Designing a minibinder for a Helicobacter DUF779 domain-containing protein

Target, the DUF779 domain-containing protein: MRVLLMGVPKVILTEEARALIQELKASHPDFIFYQSCGCCDGSVVYVYDRADFKLGDNDICLGSVGGVEFYMHKNQYAYQKHTQLILSVKPIEASEYSLEYGMGKSFEIKSRLFTSEELKAIEQEII

Starting binder, 63 residues: NERIAREVRFPTMLFRFYGRMYLELLGEAIRAGDRDEARRALDAYLDAVRVYRDHLESAVRRL

In silico complex, binder last:
Amino acid sequence: MRVLLMGVPKVILTEEARALIQELKASHPDFIFYQSCGCCDGSVVYVYDRADFKLGDNDICLGSVGGVEFYMHKNQYAYQKHTQLILSVKPIEASEYSLEYGMGKSFEIKSRLFTSEELKAIEQEII
Amino acid sequence: NERIAREVRFPTMLFRFYGRMYLELLGEAIRAGDRDEARRALDAYLDAVRVYRDHLESAVRRL
Repeated sequence: MRVLLMGVPKVILTEEARALIQELKASHPDFIFYQSCGCCDGSVVYVYDRADFKLGDNDICLGSVGGVEFYMHKNQYAYQKHTQLILSVKPIEASEYSLEYGMGKSFEIKSRLFTSEELKAIEQEII
Repeated sequence: NERIAREVRFPTMLFRFYGRMYLELLGEAIRAGDRDEARRALDAYLDAVRVYRDHLESAVRRL
């Protein structure tokens, strides 16, 4: 008998991030998040118009937040299976390559370790 | 072999970032006396070491 537990989301968002997503959708109805690894200051998350961004074979979808898909390179994901990603907002202008550029604030990722109970739930989804 | 050497740089950058993150979380948990959080941080670090080792072994095997 297989026991299915509720999934633990890999990516979640703050209320500020939800609000920024809604503001951005007014001008850009179909975008994605892509997190890359920054060498010095942690992970950098970019916002790309889906039509302008070509996902590679090694990119995986970690889920959807605010109706927007979140992608990452599979090799980066391999190092962070133990953390939940929290999509947040900082009061710093975005990179010019990211769609929220010009809004005076930008998305950022914070990480927390999953609790023991969350890790058990994640592992019990595998048979 | 130049391609393989370049391919090692990405996993090295990833391990440096995540390895450091987990060790910092471990130190914070120890200072707080939080055994469960310290165990989880240590386990995350050791898994990152395993992942990095696997990436490096793969590169060496392709020589």

The site comprised a target helix bearing Asn75, Gln76, Ala78 and Tyr79, the adjoining Gln80 and His82, a loop from Cys37 to Ser43, and a stretch around Leu113. Binder helix 1 faced it with residues including Leu14, Tyr18 and Tyr22, and helix 2 with Arg40, Asp47 and Val51. All structures and binding changes here were computed, not measured. Each candidate was made from the best design so far, the incumbent, and compared with it.

1. The model suggested that V51I left affinity where it was. The larger isoleucine on helix 2 lay against target Ala78 and Tyr79 just as valine had, while binder Tyr52 and His55 lost touch with target Tyr79 and Asn75, respectively. The starting design remained the incumbent.

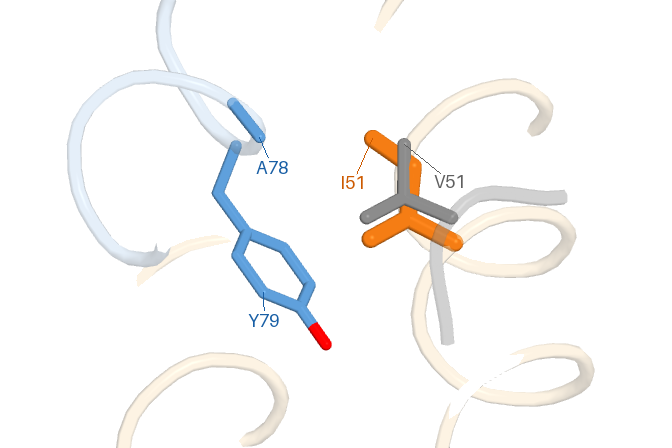
V51I, with the old side chain in gray, the new one in orange, and target Ala78 and Tyr79 in blue. Only one of the repeated predictions is pictured each time, with dashes for its possible hydrogen bonds; some don't hold up in repeat predictions, and the text doesn't count them.

2. D47E, applied to this binder, yielded a predicted equivalent of the incumbent and was not kept. The longer glutamate still rested on target His82 but lacked aspartate's hydrogen bond to it, suggesting that this bond contributed little.

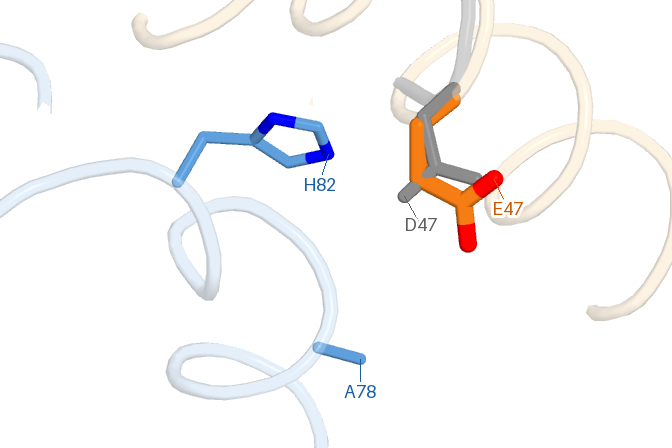
D47E beside target Ala78 and His82.

3. The L14A/Y18R/R40E variant was, by prediction, a far worse binder than the incumbent. It could not be placed reliably on the target, so its contacts were unknown. Previously, binder Leu14 had nestled between target Cys37 and the Tyr79 helix, Tyr18 had hydrogen-bonded to target Ser43, Gln76 and Gln80, and Arg40 to the backbone of target Phe114. Lost bulk or altered charge could have disrupted any of these.

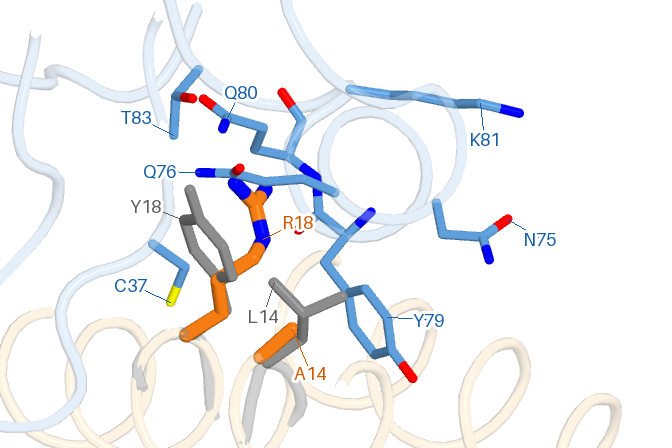
Y18R and L14A laid onto the earlier design's pose, near target Cys37, Gln76, Tyr79 and Gln80.

4. Given L25M/V51I/L63Q, the model expected improved binding. On helix 1, the flexible Met25 kept leucine's contact with target Leu113 and also reached Ser111. Ile51 retained valine's partners, and terminal position 63 had no stable contact before or after. Binder Glu37 and Ala48 newly met target Leu113 and Tyr79, respectively, while Tyr52 eased off that tyrosine. Methionine's reach was a plausible but untested cause. All three mutations entered the new incumbent.

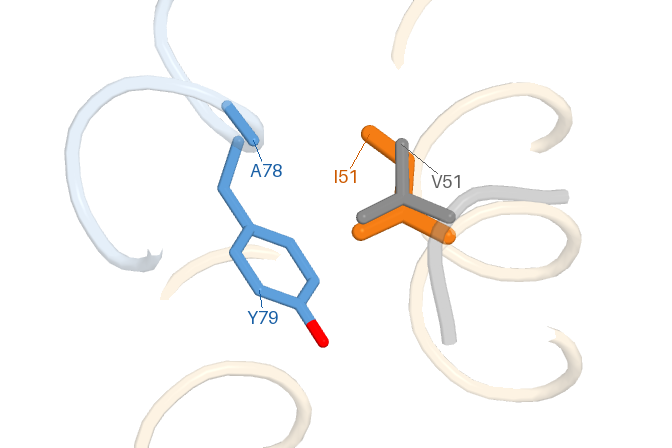
V51I against target Ala78 and Tyr79.

5. The M25Q/A48V/I51M variant looked, in the model, like neither a better nor a worse binder than the incumbent. Binder Gln25 held target Leu113 but not Ser111, while Val48 and Met51 kept nonpolar surface against target Tyr79. Binder Phe15 and His55 also shed contacts. The set was tolerated but not adopted.

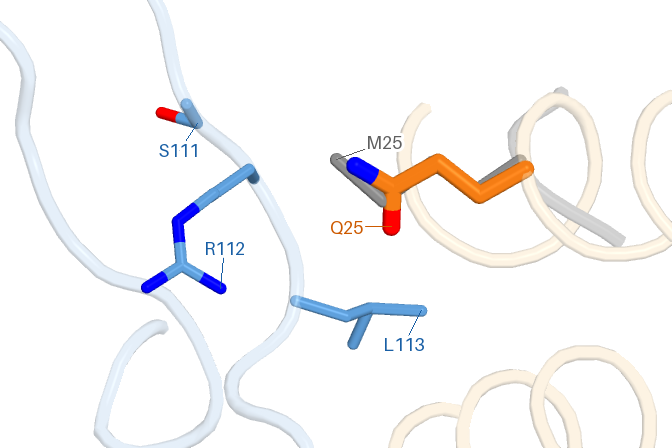
M25Q near target Ser111, Arg112 and Leu113.

6. There was reason to expect that L14G made binding weaker. Leucine had filled the space among target Cys37, Asn75, Gln76 and Tyr79, whereas glycine only grazed Tyr79. Binder Phe10 also left target His73, although the Pro11 backbone gained a hydrogen bond to target Tyr79. The emptied space and glycine's poor helix propensity were likely causes.

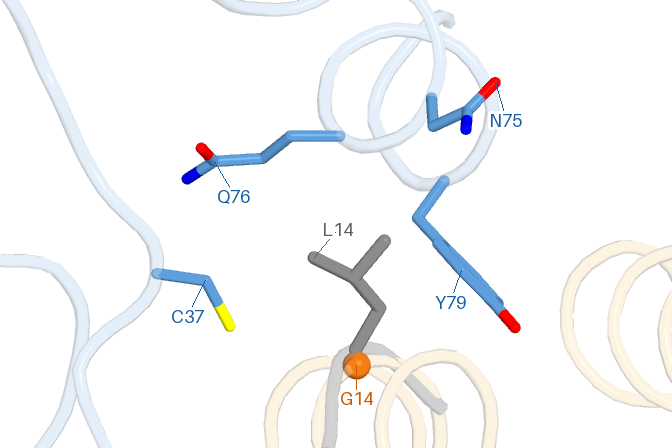
L14G among target Cys37, Asn75, Gln76 and Tyr79.

7. The model suggested that D43S left affinity unchanged. Both aspartate and serine at this helix 2 position merely brushed target His82, so the charge apparently did little for the interface. Aspartate stayed.

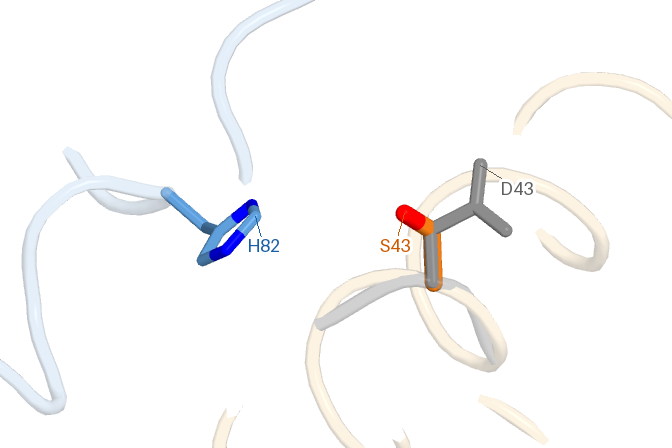
D43S beside target His82.

8. E37D/R40P/D47Y, applied to the incumbent, yielded a looser binder in the prediction. The shorter Asp37 no longer reached target Leu113. Pro40 gave up arginine's hydrogen bond to the target Phe114 backbone and its contact with Thr115, and Tyr47 touched target His82 without hydrogen bonding. Proline may also have strained helix 2, but the effects could not be separated.

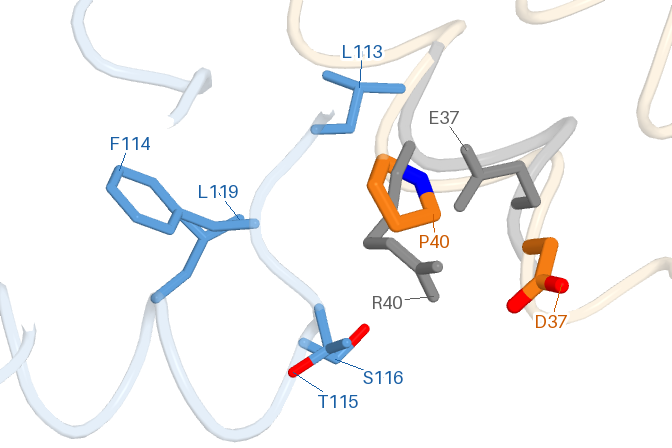
R40P and E37D near target Leu113, Phe114, Thr115 and Ser116.

9. The F10I variant was computed to be about as good a binder as the incumbent, which stood. Isoleucine on helix 1 lost the ring's contact with target His73, and binder His55 stopped leaning on target Tyr79. Both contacts therefore seemed dispensable.

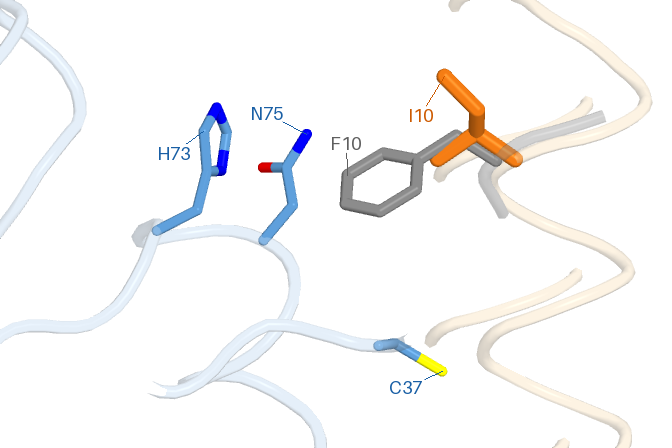
F10I near target Cys37, His73 and Asn75.

10. Given Y52K, the model expected diminished binding. Either side chain on helix 2 only skimmed target Tyr79. Binder Phe10 and His55 lost the same contacts that had seemed dispensable in the previous candidate, so the interface did not explain the result. The tyrosine may have supported the binder's own fold.

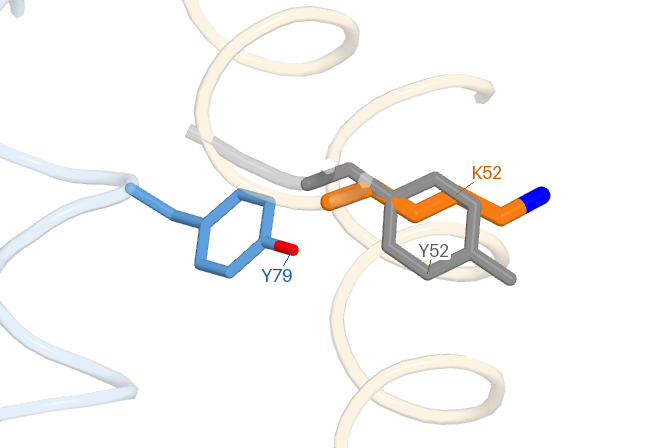
Y52K beside target Tyr79.

11. The F10Y/F17W/E37L variant looked no better or worse than the incumbent in the model and was set aside. Binder Tyr10 made only glancing contact, and Leu37 replaced glutamate against target Leu113. On helix 1, Trp17 covered the target's Cys37 loop much as phenylalanine had, exchanging Ser43 for Cys40. In this combination, a larger ring brought no evident benefit.

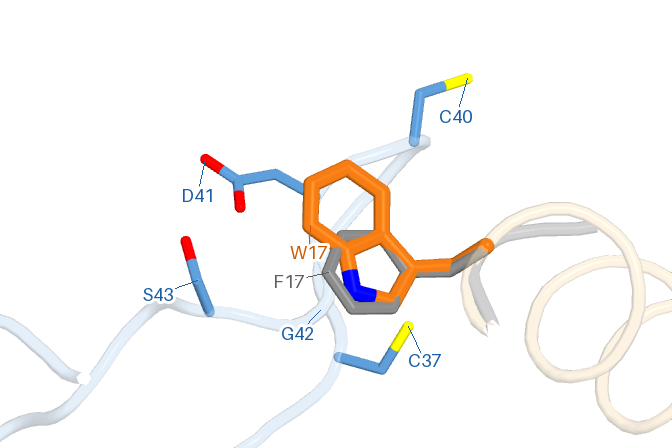
F17W against target Cys37, Cys40, Asp41, Gly42 and Ser43.

12. There was reason to expect that M13R made binding neither stronger nor weaker. Arginine on helix 1 kept methionine's contact with target Gly38, hydrogen-bonded to its backbone and reached target Cys37. The cost of stripping water from a charged group may have offset these gains. Methionine stayed.

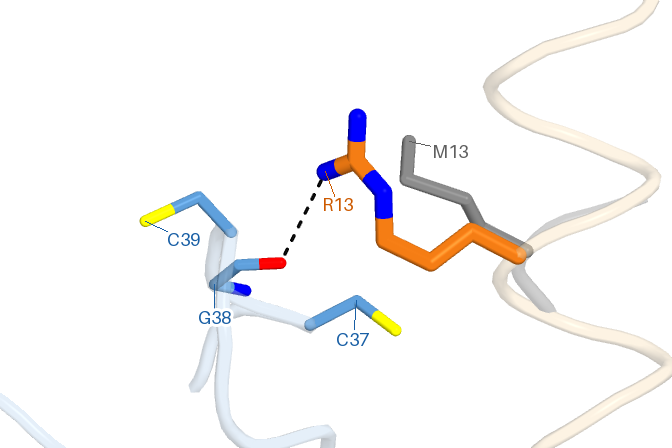
M13R beside target Cys37, Gly38 and Cys39.

13. The model suggested that F17Y left affinity where it was. Tyrosine stayed on target Asp41 and Gly42, lost Cys37 and Ser43, and found no hydrogen-bond partner on the target for its hydroxyl. The incumbent was unchanged.

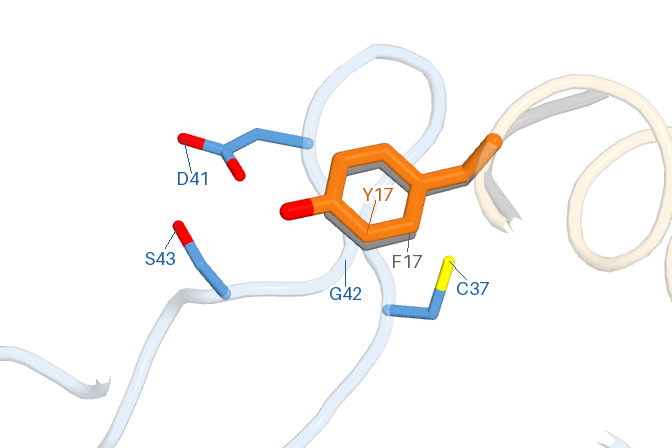
F17Y near target Cys37, Asp41, Gly42 and Ser43.

14. L14N yielded a binder modelled as equivalent to the incumbent and was not kept. Asparagine held target Cys37, Gln76 and Tyr79, though not Asn75, and binder Ala48 slipped off Tyr79. Asparagine is polar but branches at the same carbon as leucine, so shape may have mattered more here than hydrophobicity.

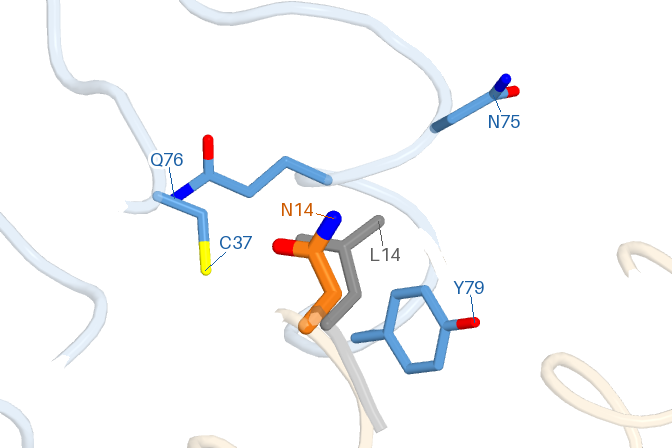
L14N among target Cys37, Asn75, Gln76 and Tyr79.

15. The P11E variant was predicted to be a better binder than the incumbent. Proline had scarcely reached target Tyr79, whereas glutamate hydrogen-bonded to both Asn75 and Tyr79. These bonds seemingly outweighed binder His55's lost packing against the same residues, and removing proline may also have steadied helix 1. This candidate became the incumbent.

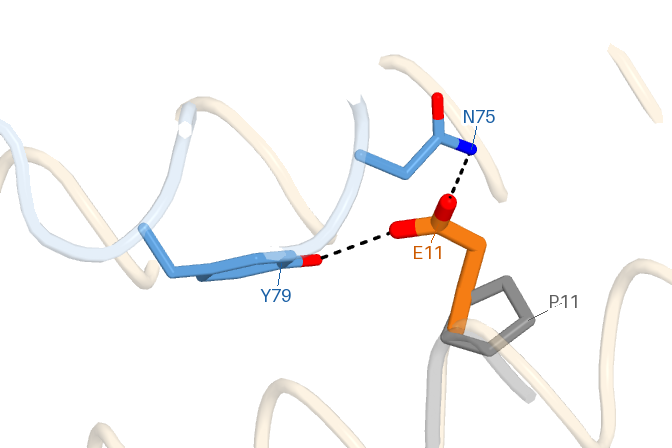
P11E beside target Asn75 and Tyr79.

16. Given F17N, the model expected unaltered binding. The ring's contacts with target Asp41 and Gly42 gave way to contact with target Cys37 and a hydrogen bond to the Gly38 backbone. Binder Tyr18 also gained a hydrogen bond to target Ser43. Polar contacts apparently compensated for the ring, and Phe17 stayed.

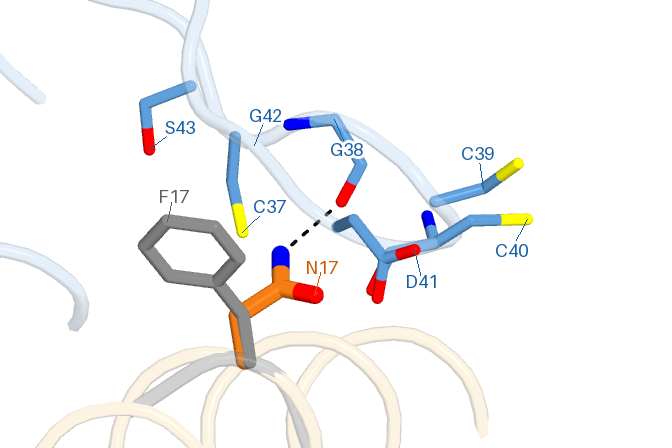
F17N along the target loop from Cys37 to Ser43.

17. The L14V variant looked, in the model, like a far worse binder than the incumbent. Valine kept target Cys37, Gln76 and Tyr79 and lost Asn75, but so had the tolerated asparagine in the earlier incumbent. Here, binder Phe17 and Ile51 also left target Asp41 and Ala78, respectively, and Arg40 lost a hydrogen bond to target Ser116. Valine branches next to the backbone, which suits helices poorly and may have shifted the binder's seating.

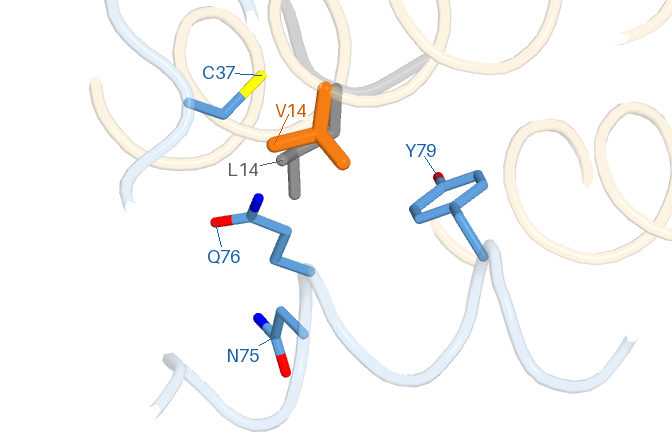
L14V among target Cys37, Asn75, Gln76 and Tyr79.

18. There was reason to expect that A48G neither strengthened nor weakened binding. Without its methyl group, this helix 2 position hardly met target Tyr79, but binder Glu11 settled against that residue, perhaps compensating. Alanine was retained.

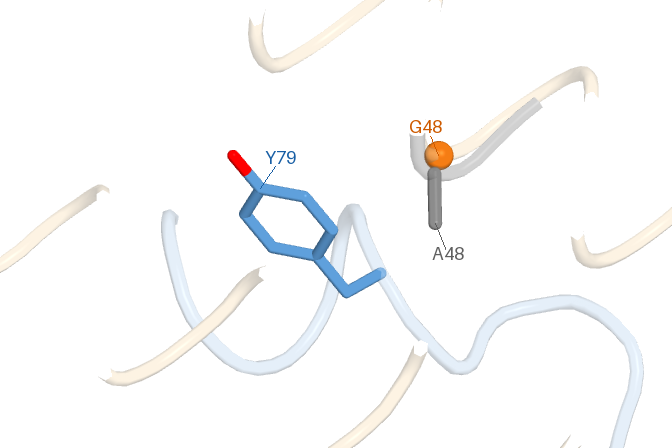
A48G beside target Tyr79.

19. The model suggested that D47E, now made in the current incumbent, again left affinity unchanged. Glutamate once more touched target His82 without aspartate's hydrogen bond, reinforcing the inference that the bond was optional. It was not adopted.

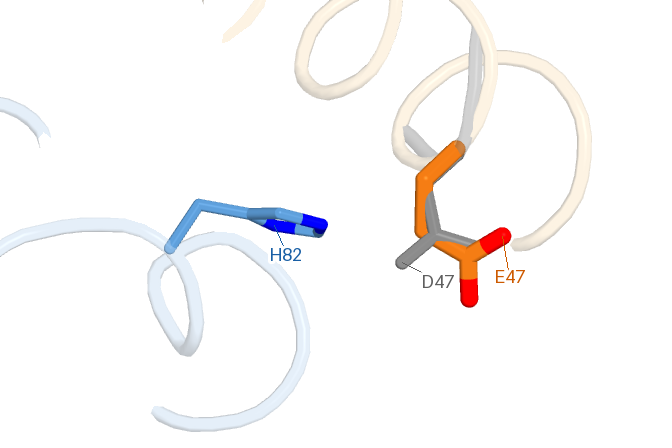
D47E beside target His82.

The best design overall was candidate 15, which carried P11E/L25M/V51I/L63Q. Its interface was modelled with confidence, and it was predicted to bind far better than the starting design.

Final binder: NERIAREVRFETMLFRFYGRMYLEMLGEAIRAGDRDEARRALDAYLDAVRIYRDHLESAVRRQ

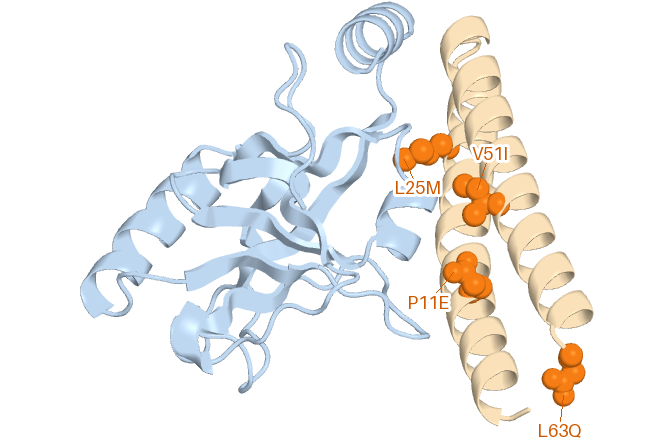
The final complex, with the target in pale blue, the binder in pale orange and the P11E/L25M/V51I/L63Q side chains as orange spheres.

The predictions favored a binder that surrounded target Tyr79. On helix 1, that meant glutamate at 11, hydrogen-bonding to target Asn75 and Tyr79, and a leucine-shaped side chain at 14, with asparagine an acceptable substitute. Binder Tyr18 bonded to target Gln76 and Gln80, and Tyr22 to the Tyr79 backbone, although neither was tested alone. Methionine at 25, spanning target Ser111 and Leu113, was favored as part of a set with Ile51 and Gln63. On helix 2, the best design kept Arg40 against the target's Phe114 to Ser116 stretch and a nonpolar residue at 51 against target Ala78 and Tyr79.

Binder positions 10, 13, 17, 43, 47 and 48 accepted some substitutions without predicted gain. The predictions argued against glycine and especially valine at 14, lysine in place of Tyr52, and the combinations L14A/Y18R/R40E and E37D/R40P/D47Y, both of which removed Arg40.